# Mutating a minibinder against a bacterial Rieske domain

Our target is a bacterial Rieske domain-containing protein.

Target sequence: MTENNEIIRIQIPDDLLTYGIACITFEEQDIVILSHDNEYRAIERWCPHEDGDLGEGLMFGKHIKCPIHGYIFELDKGQCLNQLNMRAQIYEVEIDSQELILRKIA

Starting binder: PSEAMKRLAERAIEMALIFWDGPIEKYGGEEIARRLKEFLRRRLEEVDYEGWTTSQLEDYLAEAAAEFFQQVEAAARQ

A model of the two together, with the target as the first chain:
């Protein structure tokens, strides 16, 4: 809350409710939203390595694996677990009525 | 833990092996898979996981697998 950060407001996607995962695009940002343990998490869609589609990735706990080269990202801070100097952009997700509020995590 | 929880834990371990199949193949395939499986079983013996959900098991096992591969990667750099 120390600066004017970009806030993304969207309606909860039907795919998220139905399948536990949804891809959205807001302006120039492609984002994957995921359901885990009754919470929503969000990560940039295109894997930092070579733009693999994380929306097509496999989930295991609070982790997602890129389908192209198998890079695994934890969903709290975006740390890549099998390439320690790589990190994916994570978004904090809040629920406000029937909307999701997303904010980038530094 | 109950027999039901032990079966759930073994299924979660098998899913971890599928999830980590890239690093497993990179560092030695079947041998690394066996070592990872044993490592994950030992890490589960260190906690009381009775009553855990699948999500809680998966979170724990994913962190343990990350530690395993950090160790494997460090050894490979020698």
């Amino acid at each position: 809350m120390t600066e004017n950060n970009e806030i993304i407001r969207i309606q909860i996607p039907d795919d998220l409710l139905t399948y536990g995962i949804a891809c959205i695009t807001f302006e120039e940002q492609d984002i994957v939203i995921l359901s885990h343990d009754n919470e929503y998490r969000a990560i940039e869609r295109w894997c930092p390595h070579e733009d693999g589609d994380l929306g097509e990735g496999l989930m295991f706990g609070k982790h997602i694996k890129c389908p192209i080269h198998g890079y695994i990202f934890e969903l709290d801070k975006g740390q890549c677990l099998n390439q320690l100097n790589m990190r994916a952009q994570i978004y904090e997700v809040e629920i406000d009525s029937q909307e999701l509020i997303l904010r980038k995590i530094a | 833990p109950s027999e039901a929880m032990k079966r759930l834990a073994e299924r979660a371990i098998e899913m971890a092996l599928i999830f980590w199949d890239g690093p497993i193949e990179k560092y030695g395939g079947e041998e690394i898979a066996r070592r990872l499986k044993e490592f994950l079983r030992r890490r589960l013996e260190e906690v009381d996981y009775e009553g855990w959900t699948t999500s809680q098991l998966e979170d724990y096992l994913a962190e343990a697998a990350a530690e395993f591969f950090q160790q494997v990667e460090a050894a490979a750099r020698q």

Every structure and outcome here comes from computation, and none has been measured in an assay.

## 1. E58L

We begin with E58L, and predicted binding goes down. In the starting binder, our template, E58 sits on helix 3, resting against target F60 and hydrogen-bonding to the backbone of target G61. Leucine keeps the packing but cannot make that bond, which may contribute to the loss.

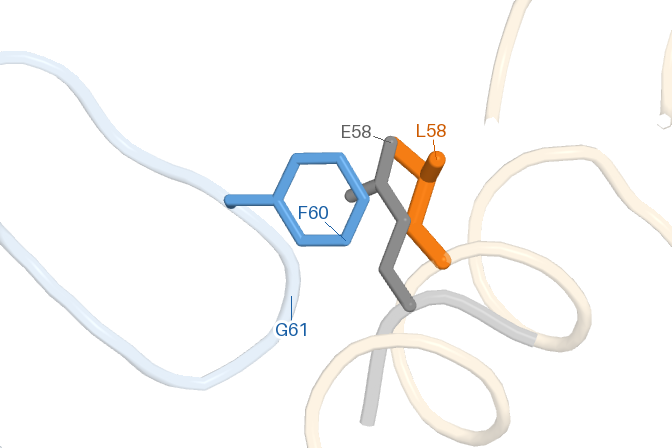
E58L beside target F60 and G61, with the old side chain gray, the new one orange and target residues blue. The close-ups each come from a single predicted structure, whose polar contacts are dashed; the description keeps to bonds found in a majority of the models.

## 2. W20S and L61Y

Set against the template, the design with W20S and L61Y is predicted to bind less well. On helix 1, tryptophan covers target I72 and L81, whereas serine makes no lasting contact. On helix 3, tyrosine meets target F60 just as leucine does. I suspect the lost hydrophobic cover, but we cannot separate the two mutations.

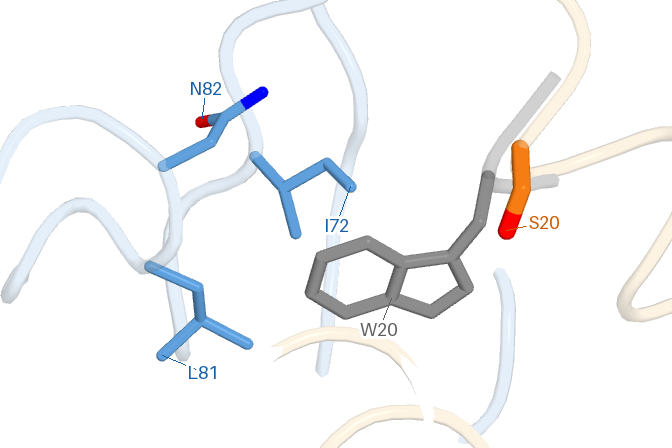
W20S with target I72, L81 and N82.

## 3. E58V

When we introduce E58V, modelled binding weakens. Valine, like leucine, touches target F60 without bonding to G61, and neighbouring binder D59 loses its hold on target K62. Valine also suits helices poorly, which could add to the cost.

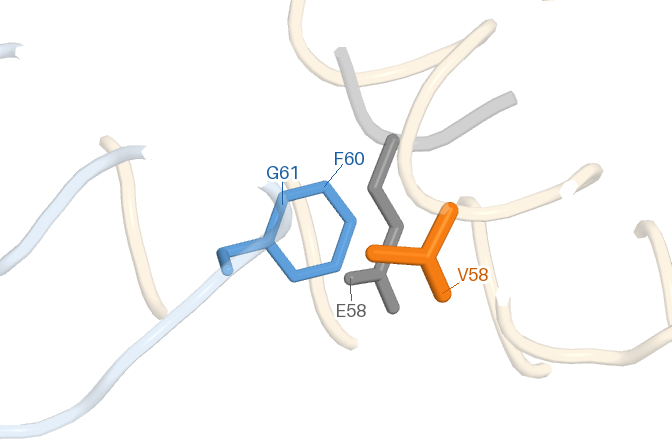
E58V with target F60 and G61.

## 4. F19Y

F19Y is expected to weaken the complex. Binder F19, on helix 1, nestles among the target's strand residues L58, M59, F60, H63, I64, K65 and I72. Tyrosine keeps most of that packing and adds hydrogen bonds to the target backbone. So why the drop? Perhaps those bonds do not repay the cost of taking a hydroxyl out of water and fitting it into a snug site.

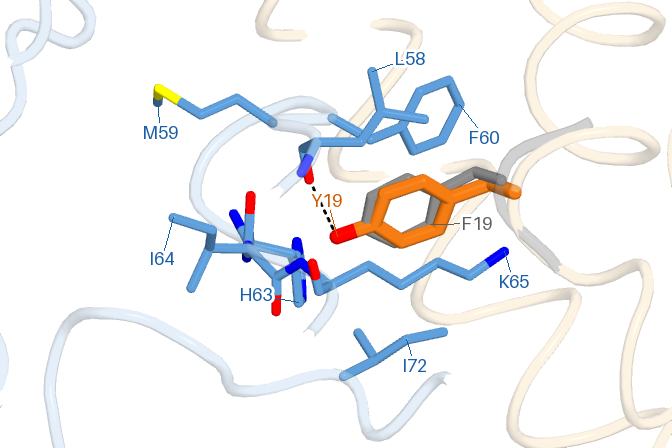
F19Y among target L58, M59, F60, H63, I64, K65 and I72.

## 5. E58R

E58R appears detrimental to predicted binding. Arginine still lies against target F60, but the bond to G61 goes, as does binder D59's bond to the backbone of target K62. A long, charged side chain evidently does not guarantee the same grip on this loop.

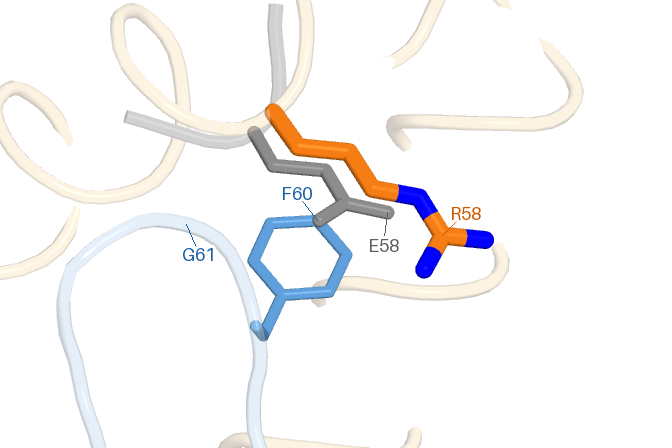
E58R with target F60 and G61.

## 6. S55L

With S55L, predicted binding is probably indistinguishable from the template's. This helix 3 serine only grazes target H36 and D37, and leucine packs against both. They are polar partners, so a hydrophobic side chain may have little to gain. We keep the serine.

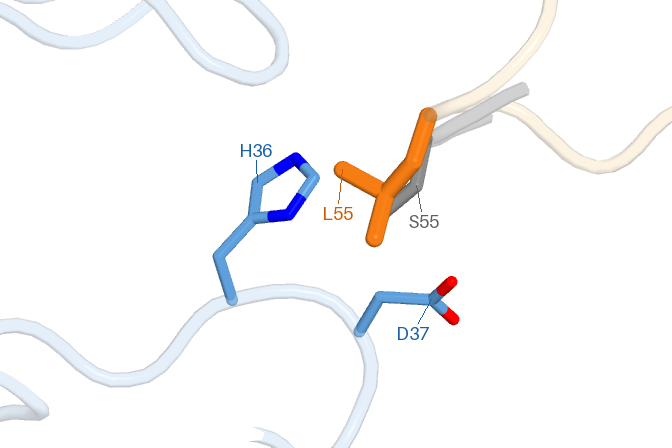
S55L with target H36 and D37.

## 7. A16G

For A16G, predicted binding stays put. Removing this methyl group from helix 1 leaves position 16 only brushing target F60, and binder M15 loses contact with it too. Binder W20 now meets that ring instead, possibly compensating. The template stays as it is.

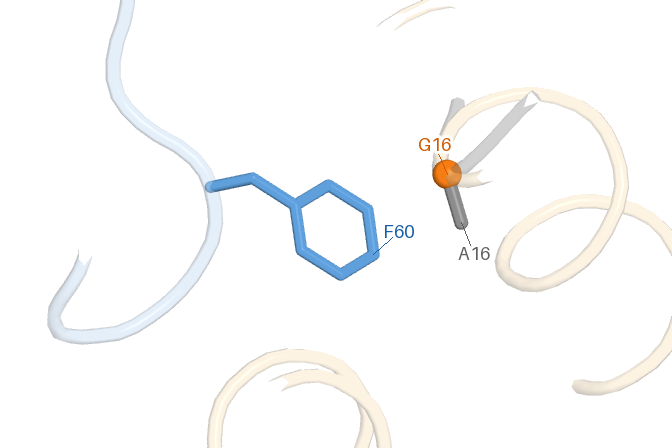
A16G with target F60.

## 8. E58W and L61F

Against the template, the design with E58W and L61F has far inferior predicted binding. Both original helix 3 residues lean on target F60. Two larger rings might crowd it, but the model cannot place this binder with confidence, so we have no contacts to check that idea against.

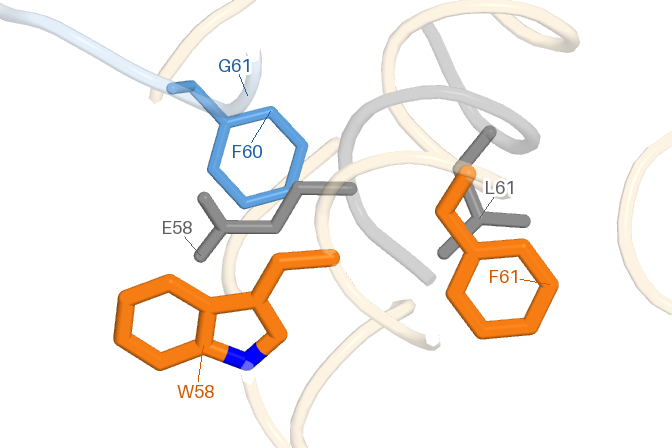
E58W and L61F with target F60 and G61.

## 9. A62S

When we introduce A62S, predicted binding improves. Alanine on helix 3 packs against target F60 and H63. Serine touches target F60 and G61, and hydrogen-bonds to H63 and the backbone of K62. A small hydroxyl seems well suited to this polar edge, even though binder E58 and D59 give up their bonds to the same loop. This design becomes our template.

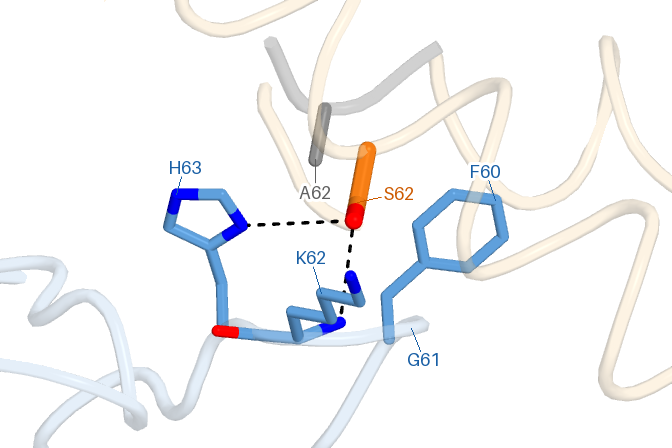
A62S with target F60, G61, K62 and H63.

## 10. A12Y and D21F

Together, A12Y and D21F are expected to weaken the complex. Both lie on helix 1. Tyrosine packs against target F60, which alanine scarcely reaches, but phenylalanine gives up D21's salt bridge to target K65 and finds no steady partner. The lost charge pair is a plausible cause, though neither mutation is tested alone.

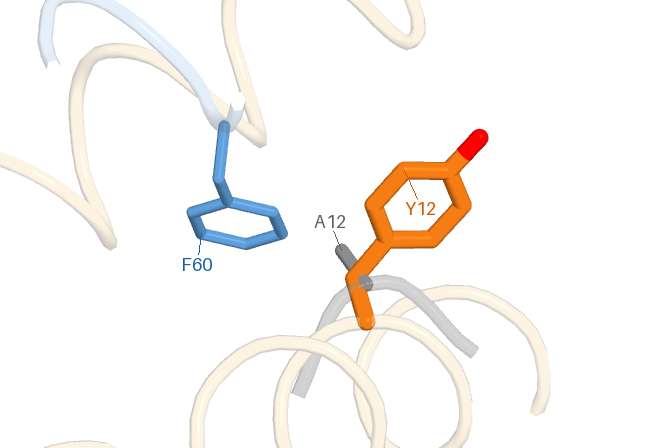
A12Y with target F60.

## 11. A12V and F19W

The pair A12V and F19W appears strongly detrimental to predicted binding. Valine reaches target F60, while tryptophan keeps all of phenylalanine's partners and adds a bond to the backbone of target L58. Yet binder M15 and L61 both lose target F60. The larger ring may be prying the helices away, although valine could share the blame.

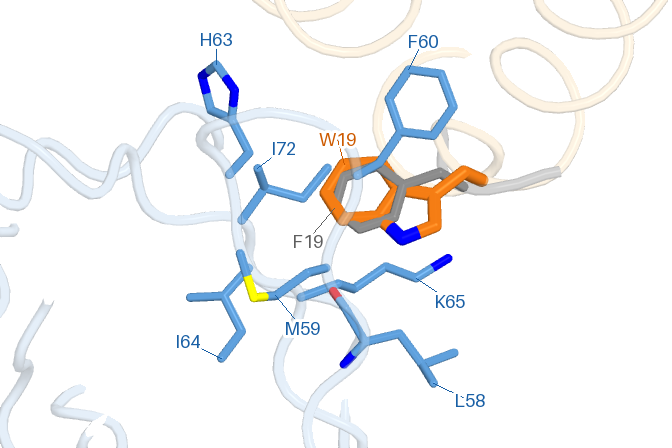
F19W among target L58, M59, F60, H63, I64, K65 and I72.

## 12. E58Q and S62F

With E58Q and S62F, predicted binding is probably no different from the template's. Glutamine restores the bond to target G61. Phenylalanine trades serine's hydrogen bonds for packing against target F60, H63 and L81, while binder W20 loses target H63 and I72. Gains and losses may cancel, and we carry neither mutation forward.

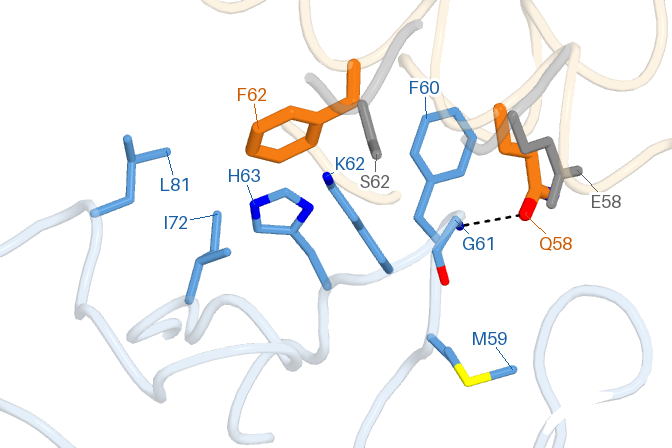
S62F and E58Q with target M59, F60, G61, K62, H63, I72 and L81.

## 13. A16F and F19I

For A16F with F19I, predicted binding goes down sharply. We have put a large ring where alanine meets target F60, and a shorter, branched side chain into the neighbouring aromatic site. Either could spoil the fit. The modelled placement is too uncertain to tell us more.

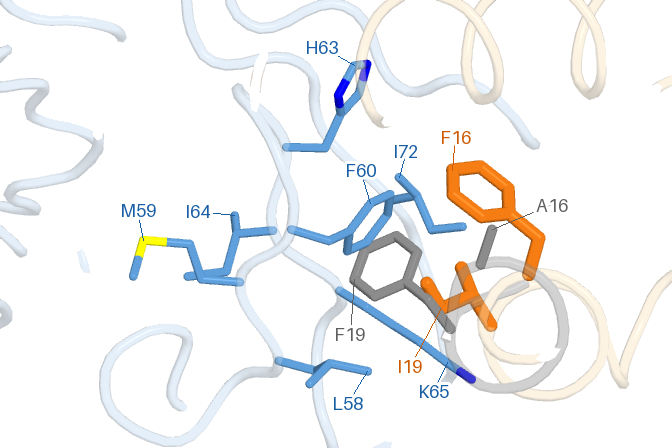
F19I and A16F with target L58, M59, F60, H63, I64, K65 and I72.

## 14. E58G

Compared with the template, the E58G design is predicted to bind far less well. Glycine hardly reaches target F60, and binder E63 loses its salt bridge to target K62. In this template E58 already lacks its bond to G61, so that bond cannot be the whole story at this position. Lost packing and a more flexible helix are likelier explanations here.

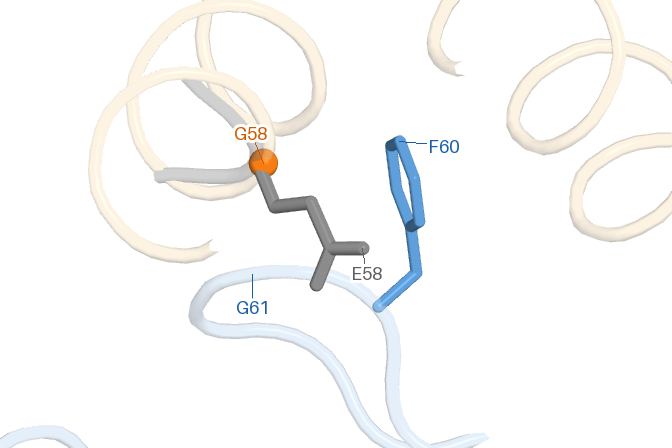
E58G with target F60 and G61.

## 15. W20F

When we introduce W20F, modelled binding improves. Phenylalanine keeps tryptophan's contacts with target I72 and L81, and exchanges target H63 for F60. Binder S62 now packs against that histidine. The smaller ring may fit this hydrophobic patch more comfortably while still covering it, as serine could not. We carry W20F into the template.

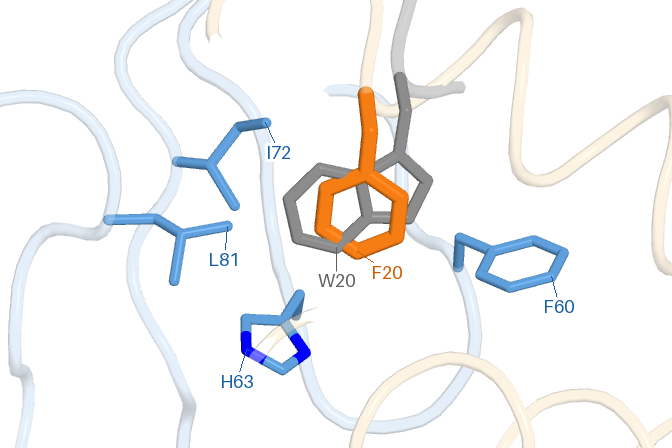
W20F with target F60, H63, I72 and L81.

## 16. F19T

F19T is expected to weaken the complex. Threonine touches only target L58 and F60, losing the rest of the ring's packing and the backbone hydrogen bond to target K65. It is presumably too small and polar to fill the site, which seems to prefer phenylalanine's size and plain hydrocarbon surface.

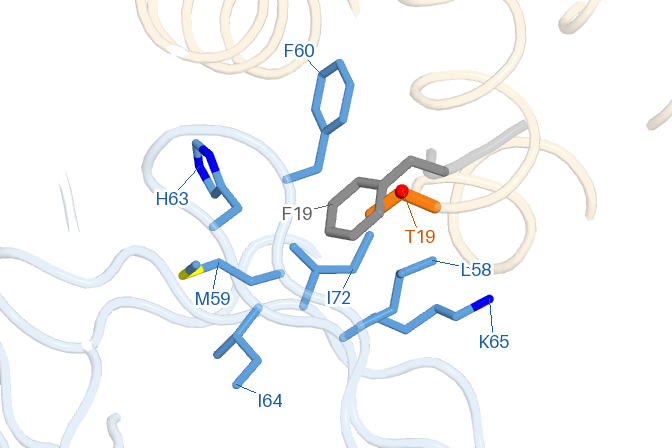
F19T among target L58, M59, F60, H63, I64, K65 and I72.

## 17. G22T and E58K

The pair G22T and E58K appears beneficial to predicted binding. Glycine on helix 1 has no stable contact, but threonine packs against target G70 and hydrogen-bonds to its backbone and to target N82. Lysine keeps the packing on target F60, while binder S62 loses its bond to target H63. Threonine's new bonds are a tempting explanation, but neither mutation is isolated. We keep both.

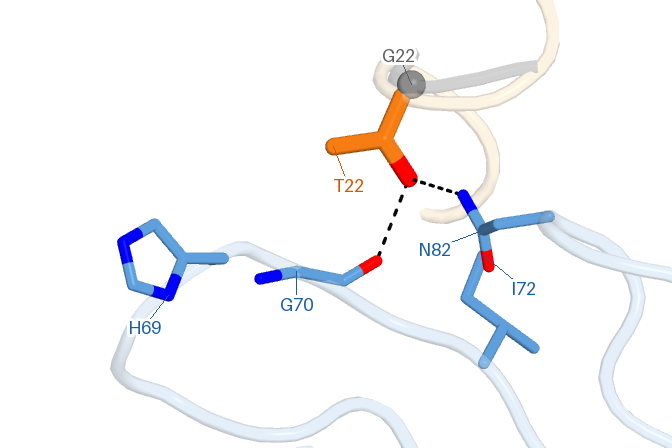
G22T with target H69, G70, I72 and N82.

## What this target wants

Our best design carries W20F, G22T, E58K and A62S. It is predicted to bind far better than the starting binder, with a confidently modelled interface.

Final sequence: PSEAMKRLAERAIEMALIFFDTPIEKYGGEEIARRLKEFLRRRLEEVDYEGWTTSQLKDYLSEAAAEFFQQVEAAARQ

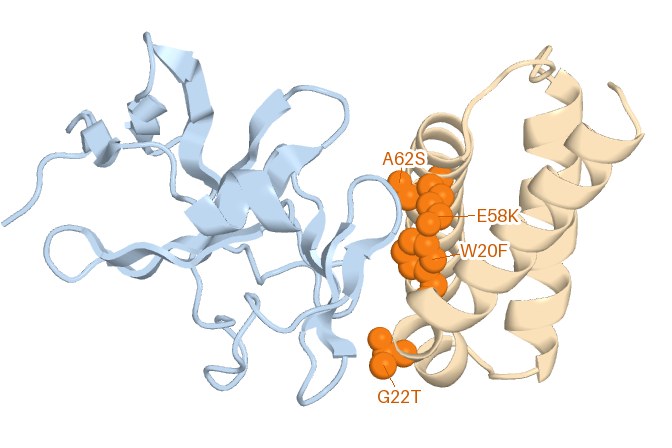
The whole final complex, with the target pale blue, the binder pale orange and side chains that differ from the start as orange spheres.

The predictions favor a hydrophobic centre built on two binder phenylalanines. F19 fills the site among the target's strands and bonds through its backbone to target K65, while F20 covers target F60, H63, I72 and L81. Binder M15, A16, K58 and L61 complete the packing around target F60. Position 58 seems to need a side chain that reaches that ring, though contact alone is not enough: leucine, valine and arginine all fare worse than glutamate, and lysine succeeds only in a pair.

Around this centre, the predictions favor polar partners. Binder S62 bonds to the backbone of target K62, and T22 to target G70 and N82. Binder D21 and E63 form salt bridges with target K65 and K62, respectively.

They argue against replacing F19, putting glycine at 58, enlarging 58 and 61 together, and combinations that remove the ring at 20 or the charge at 21. And as F19Y and S55L remind us, extra contacts need not mean tighter predicted binding.